The target is a DUF5611 domain-containing protein from Methanomicrobiaceae, and the sequence used here may be a single domain of it. Its binding site is largely helical, with contributions from strands and loops. The binder is a nanobody (VHH) of 119 residues.

Target sequence: MQEYSIKRGFKDGLEERMKDGLEKYFDAVGTEKDGHYEIEFGSFSCLEAWINEKGSLLCVDTHSRSDLYDSFSEDEADKIVLDTNRRFRDYLEYVTGYNTKERKKKATEAVKNK

Starting binder sequence: EVQLVESGGGVVQPGGSLRLSCAASGFPFFLPFMYWYRQAAGIERELIASIYLHRRIKYVDSVKGRFTISRDNSENTMYLQMNSLRAEDTGLYYCATSMGIFDEGPDVWGQGTLVTVSS

The predicted pose of the binder on its target:
């Protein structure tokens, strides 16, 4: 399970973007239960997304398919992985307002200060 | 938060074998690039093996035929099987990854695991 910070100015409409982003980036409406949305796409056997109780974090829980390279040629499976990873990065940016570079920079600065 | 942790280092006689592991945590997707580097005393870190996705594996000449890189299909765990070890293989072994989709070199590093080949 991973938690993602929300950029200032992106807290309004957070739950709606979390939901709408699943359709926009993964072509899936998602199965909803208690504010948690679950999809299957590409190399994900499961991507579950929700907003934490405080309404301040995007929470994500993912499981990768163990059968991808058994079900597809290596070239096809490689494309599925890269496409899924790109869509996931775009989804995180859409919902949180931070791109991958900004999230990496924040993590690196936190380690440095310790 | 992302983290790489190496394990499996130790002391071994020449001709022996070790198996290194690299466990990646805090990554929500399959990492396209994973690398093994080593650093001997007084020398810069050198790339010794890399894997791109499932099958695009590269080795430097000094380890080719003796070391085998592999990874789990569904987890971001990588291995280095090291056979026929030599004194010159002594060093600190690092795993590394890139967060990018192109081979721009590593930007996340582990702490390293020490391999000592005593002769």
């Amino acid at each position: 399970m991973q938690e993602y910070s929300i950029k200032r100015g992106f807290k309004d409409g957070l739950e709606e973007r979390m939901k709408d982003g699943l359709e926009k980036y993964f072509d899936a409406v998602g199965t909803e239960k208690d504010g948690h949305y679950e999809i299957e796409f590409g190399s994900f056997s499961c991507l579950e997304a929700w907003i934490n109780e405080k309404g301040s974090l995007l929470c994500v829980d993912t499981h990768s398919r163990s059968d991808l390279y058994d079900s597809f040629s290596e070239d096809e499976a490689d494309k599925i992985v890269l496409d899924t990873n790109r869509r996931f990065r775009d989804y995180l940016e859409y919902v949180t307002g931070y791109n991958t570079k900004e999230r990496k920079k924040k993590a690196t600065e936190a380690v440095k200060n310790k | 938060e992302v983290q790489l942790v190496e394990s499996g280092g130790g002391v071994v006689q020449p001709g022996g074998s070790l198996r290194l592991s690299c466990a990646a945590s805090g990554f929500p997707f399959f990492l396209p690039f994973m690398y093994w580097y080593r650093q001997a005393a007084g020398i810069e870190r050198e790339l010794i093996a890399s894997i791109y996705l499932h099958r695009r594996i590269k080795y430097v000449d000094s380890v080719k035929g003796r070391f085998t890189i592999s990874r789990d299909n569904s987890e971001n765990t990588m291995y280095l099987q090291m056979n026929s070890l030599r004194a010159e293989d002594t060093g600190l072994y690092y795993c590394a990854t890139s967060m990018g989709i192109f081979d721009e070199g590593p930007d996340v590093w582990g702490q390293g695991t020490l391999v000592t080949v005593s002769s």

All structures and outcomes here are computed predictions about the interface, and none has been checked by experiment. Residues are numbered sequentially along each chain, not by an antibody scheme.

In the starting design, binder P28, F29, F30 and P32 in CDR1 lie against target V81, L82, N85, F88 and R89. CDR2 sits beside them, with L53 on target D78, V81 and L82, while CDR3 makes polar contacts with target R89 and K104. Each trial is compared with the reference, the best design so far.

Trial 1 makes the change L53E, and predicted affinity is lower than that of the reference. The CDR2 leucine rests on target D78, V81 and L82, whereas the variant cannot be placed reliably. A carboxylate is probably unwelcome beside an aspartate and two hydrophobic side chains.

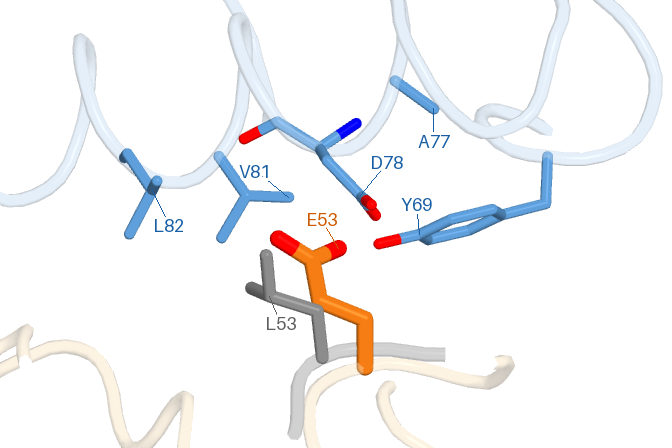
L53E is overlaid on the earlier pose, with the old side chain gray, the new one orange, and target Y69, A77, D78, V81 and L82 blue. In every panel, a dashed line is a polar contact in that particular model; some don't hold up in repeat predictions, and the text doesn't count them.

Trial 2 tests I101H, and the takeaway is that predicted binding improves. The CDR3 isoleucine only grazes target R86 and R89, while histidine forms a hydrogen bond to R89, which may account for the gain. This variant becomes the reference.

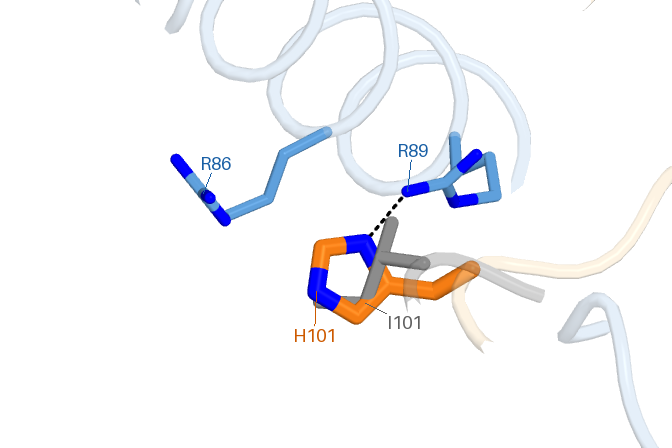
I101H is shown with target R86 and R89.

In trial 3 the binder undergoes P28H+E104M, and its complex is expected to form far less readily. Binder P28 lies against target F88 and makes a backbone hydrogen bond to target T62, while E104 in CDR3 has no consistent partner. No dependable arrangement emerges for the variant. Losing the proline is a plausible cause, but this trial cannot separate the two changes.

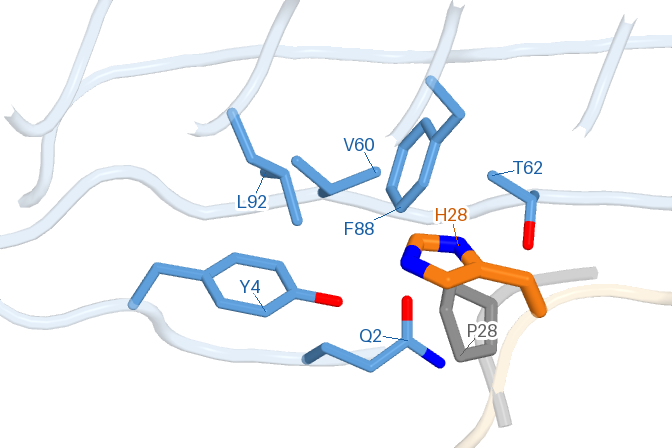
P28H is overlaid on the earlier pose near target Q2, Y4, T62 and F88.

In trial 4, F27H+Y52W appears to leave the modelled binder much worse at binding. In the reference, F27 in CDR1 brushes target Q2 and T62, and Y52 in CDR2 brushes target L82. Such light contacts do not explain why the variant lacks a clear binding mode, though either residue might help shape its loop.

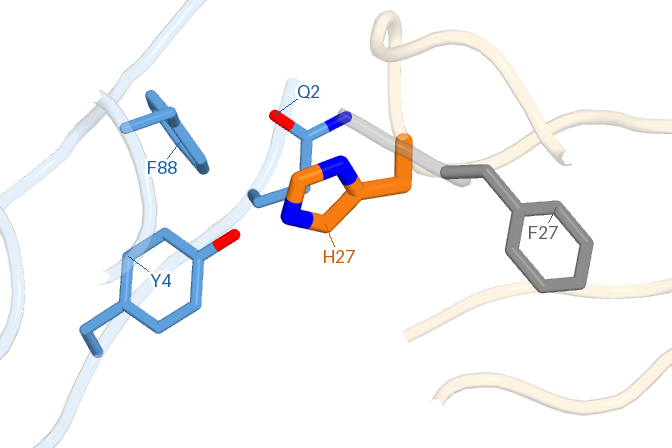
F27H is overlaid on the earlier pose near target Q2, Y4 and F88.

Trial 5 evaluates R55K+G100F, and the predicted verdict is a gain. In CDR2, lysine keeps the arginine's salt bridges to target D75 and D78. In CDR3, glycine scarcely reaches target K104, but phenylalanine lies across target T100, R103, K104 and A107, where methyl groups and the aliphatic stems of basic residues can support a ring. Binder H101 trades its hydrogen bond to target R89 for contact with target T100, and binder D107 loses its salt bridge to target K104. The new ring is the likelier source of the gain, although neither change is tested alone. Both are carried forward.

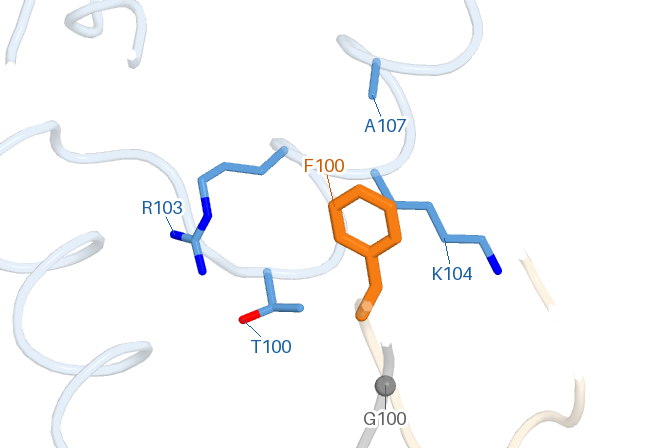
G100F is shown with target T100, R103, K104 and A107.

Trial 6 makes P28T, and predicted affinity is far lower than that of the reference. The proline contacts target Q2 and F88 and has its backbone bond to target T62; with threonine, the binder finds no convincing position. Proline's ring probably both fills this space and restrains the backbone for that bond.

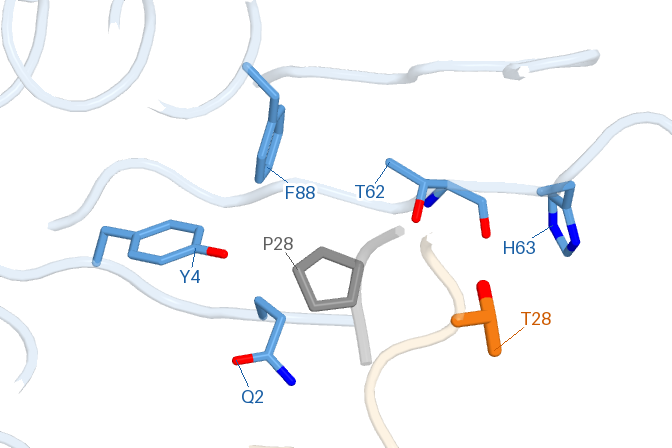
P28T is overlaid on the earlier pose near target Q2, Y4, T62 and F88.

Trial 7 tests F102N, and predicted binding holds steady. The CDR3 phenylalanine makes only glancing contact with target R89, whereas asparagine lies against target K104 and hydrogen-bonds to it. Binder H101 meanwhile shifts from target T100 to R89. The contacts seem to be rearranged without net benefit, and the reference keeps F102.

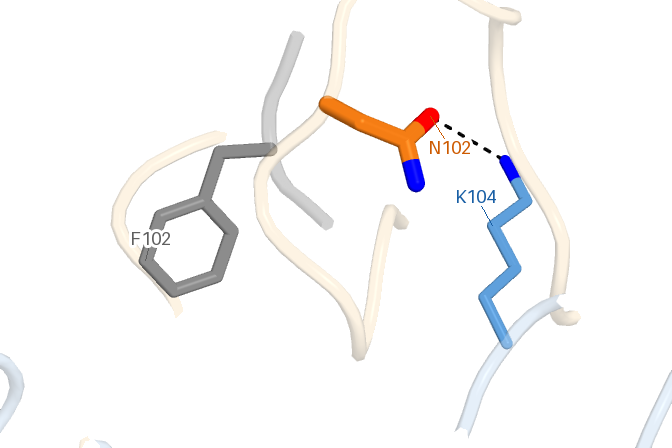
F102N is shown with target K104, the old binder overlaid on the new pose.

In trial 8 the binder takes on F100I, and the complex is expected to form much less readily. The ring covers target T100, R103, K104 and A107, but the isoleucine variant has no reliable placement. Since earlier designs dock with glycine here, lost contact may be only part of the reason: a β-branched side chain may also fit the loop poorly.

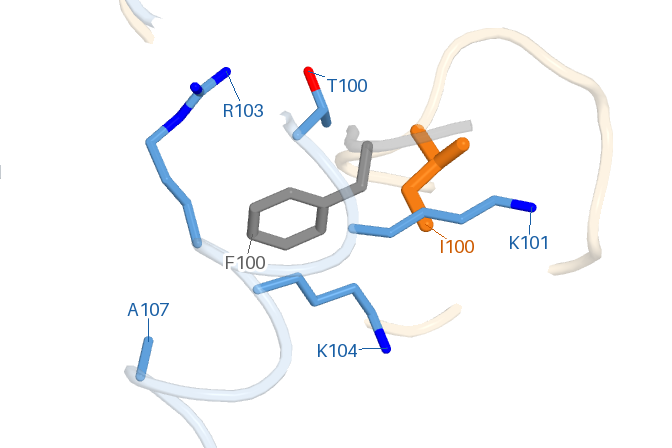
F100I is shown with target T100, K101, R103, K104 and A107.

In trial 9, L53H+H101L appears to make the modelled binder far worse at binding. In the reference, binder L53 meets target D78 and L82, and binder H101 meets target T100 and K101. The variant's position is too uncertain to assign contacts. Trial 1 casts suspicion on the polar replacement of L53, but either change could contribute.

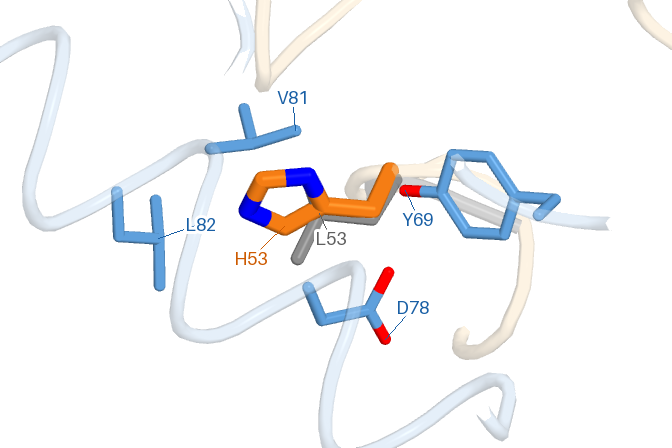
L53H is overlaid on the earlier pose near target Y69, D78, V81 and L82.

Trial 10 evaluates D107S, and the predicted verdict is a large loss. This CDR3 aspartate now only skims target K104, yet the serine variant yields no well-defined complex. The contacts do not explain the result; a role in loop shape or in longer-range charge attraction is possible.

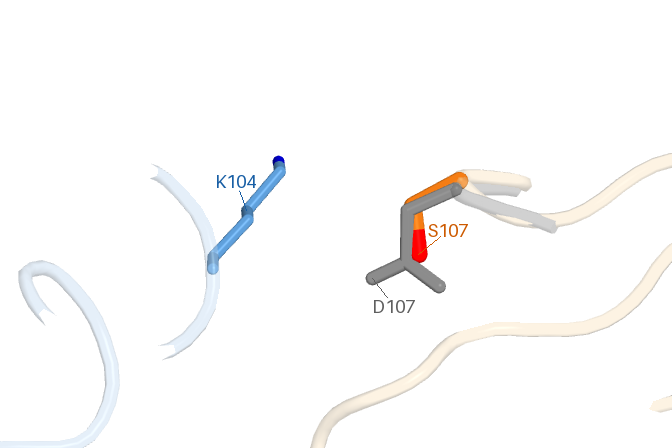
D107S is overlaid on the earlier pose near target K104.

Trial 11 makes P28Y, and computed affinity falls far below that of the reference. The proline's contacts with target Q2, T62 and F88 give way to an uncertain placement. A large aromatic residue thus fares as poorly as the small threonine, suggesting that proline's geometry matters more than size.

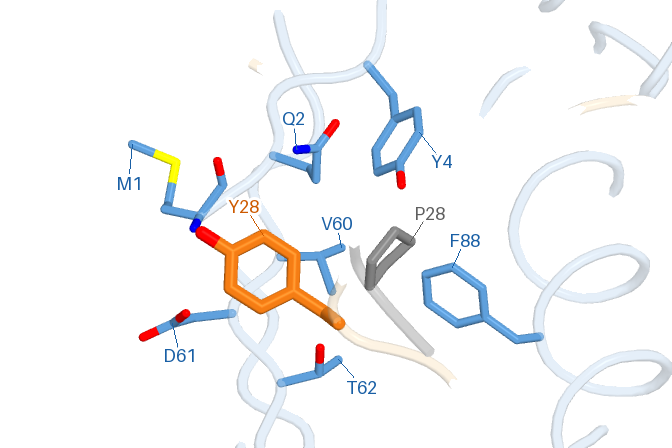
P28Y is overlaid on the earlier pose near target Q2, Y4, T62 and F88.

Trial 12 tests H101I, and predicted binding improves. Both side chains lie against target T100 and K101, and isoleucine may suit their nonpolar portions better. This reverses trial 2, but the setting differs: histidine's hydrogen bond to target R89 has been absent from the reference since trial 5. The preferred residue can evidently depend on its neighbours, and I101 is carried forward.

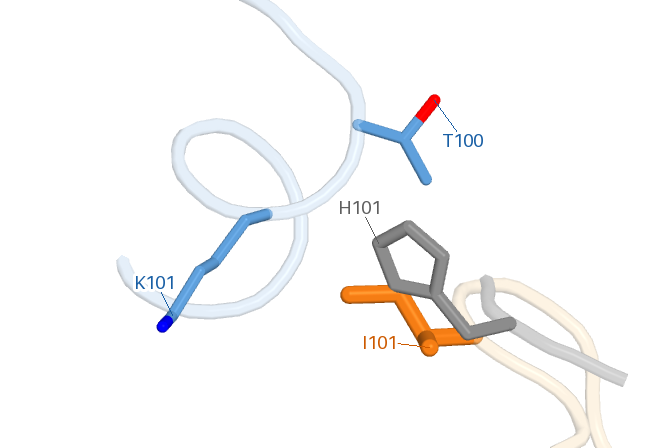
H101I is shown with target T100 and K101.

In trial 13 the binder undergoes L53S, and the complex is expected to form far less readily. Serine exchanges leucine's packing against target D78 and L82 for hydrogen bonds to target Y69 and D78, while binder K55 loses its salt bridge to D78. The new polar bonds apparently cannot repay the lost packing and charge pairing.

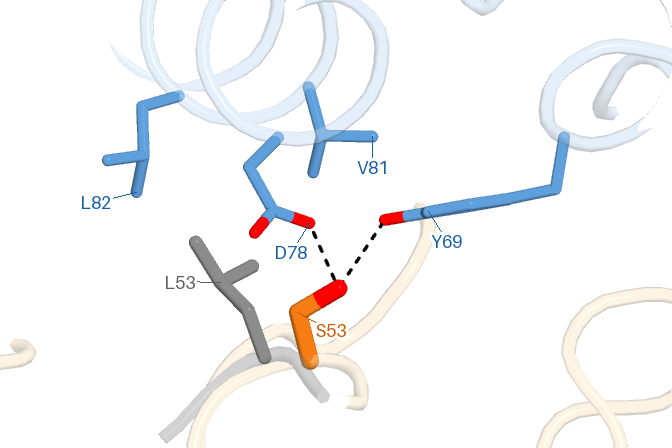
L53S is shown with target Y69, D78, V81 and L82.

In trial 14, F30T+F100Y appears to leave the modelled binder much poorer at binding. In CDR1, threonine retains the contact with target V81 and the backbone hydrogen bond to target N85. In CDR3, tyrosine keeps target K104 but loses T100, R103 and A107. Binder F29 also parts from target F44, and binder E104 loses a salt bridge to target K104. With both loops disturbed, this trial alone cannot assign the cause.

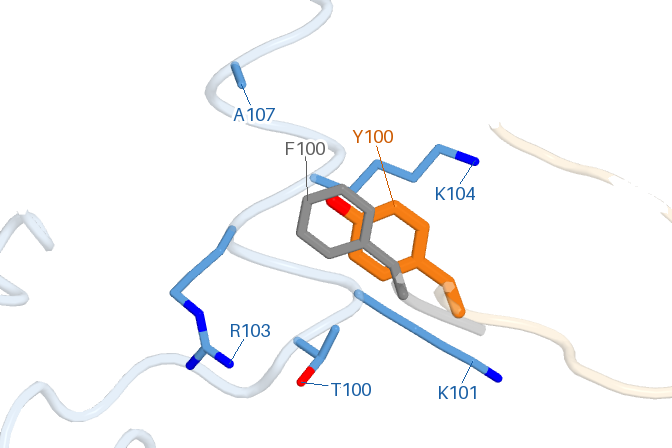
F100Y is shown with target T100, K101, R103, K104 and A107.

Trial 15 evaluates F30I, and the predicted verdict is a gain. Isoleucine preserves the contact with target V81 and the backbone bond to target N85, and also reaches target S64. Binder L53 gains contact with target V81, while binder I101 loses target K101. A compact hydrophobic side chain may let CDR1 and CDR2 settle more closely around the valine. This variant becomes the reference.

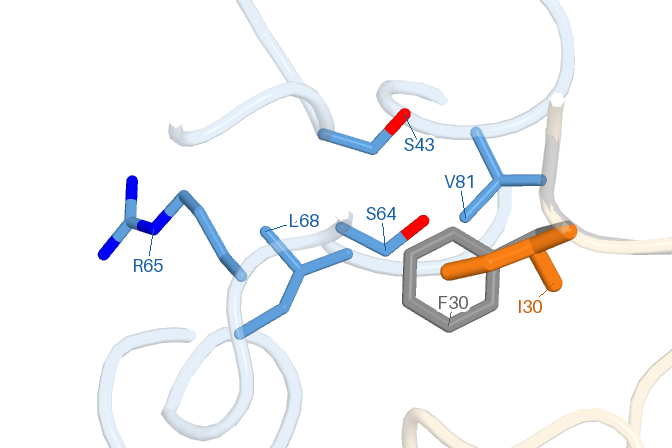
F30I is shown with target S43, S64, R65, L68 and V81.

Trial 16 makes F100Y alone, and predicted affinity is similar to that of the reference. Tyrosine covers target T100, R103, K104 and A107 as phenylalanine does, and binder I101 regains target K101. This points to F30T, alone or in combination, as the problem in trial 14, perhaps because threonine is too polar there. The reference keeps F100.

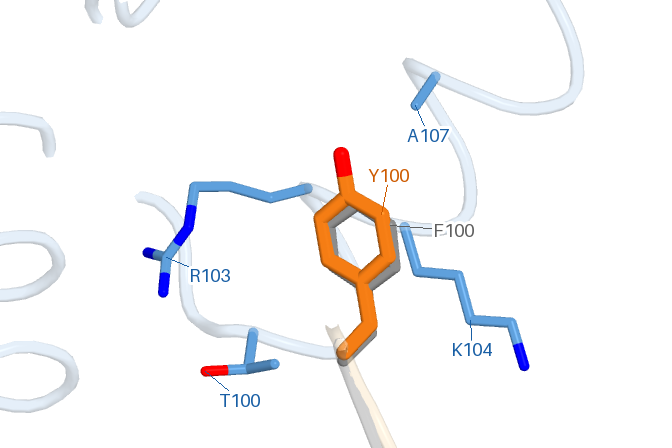
F100Y is shown with target T100, R103, K104 and A107.

The best design in the series is that of trial 15, which differs from the start by F30I+R55K+G100F. Its interface is predicted with confidence and ranks far above the starting one.

Final binder sequence: EVQLVESGGGVVQPGGSLRLSCAASGFPFILPFMYWYRQAAGIERELIASIYLHKRIKYVDSVKGRFTISRDNSENTMYLQMNSLRAEDTGLYYCATSMFIFDEGPDVWGQGTLVTVSS

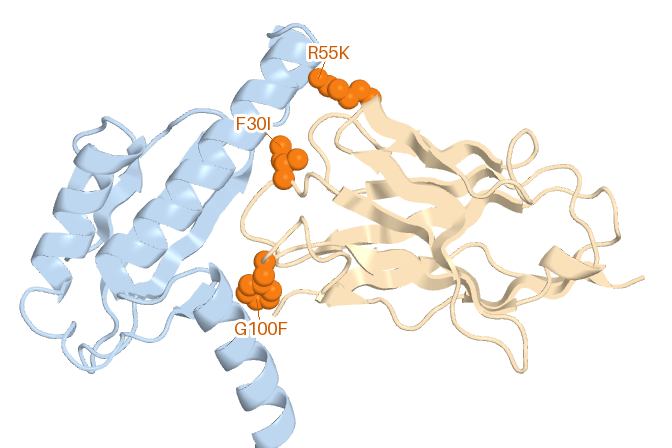
The final complex has the target in pale blue and the binder in pale orange, with the side chains of F30I+R55K+G100F as orange spheres.

Against this target, the predictions favor a hydrophobic binding surface supported by complementary charges. In CDR1 they favor proline at 28, against target Q2 and F88, and a compact nonpolar residue such as isoleucine at 30, against target S64 and V81. Between them, binder F29 contacts target F44, N85 and F88, although it is never varied. In CDR2 they favor leucine at 53 over target V81 and L82, with a basic residue at 55 retained beside target D75. In CDR3 they favor phenylalanine or tyrosine at 100, lying along the target helix from T100 to A107. With phenylalanine there, isoleucine is preferred to histidine at 101, and aspartate to serine at 107.

The predictions disfavor replacing binder P28, placing polar or acidic residues at 53, exchanging the ring at 100 for isoleucine and, less certainly, putting threonine at 30. They also counsel care with binder F27 and Y52, whose joint replacement is costly despite their light contacts, and against trading hydrophobic packing for extra hydrogen bonds.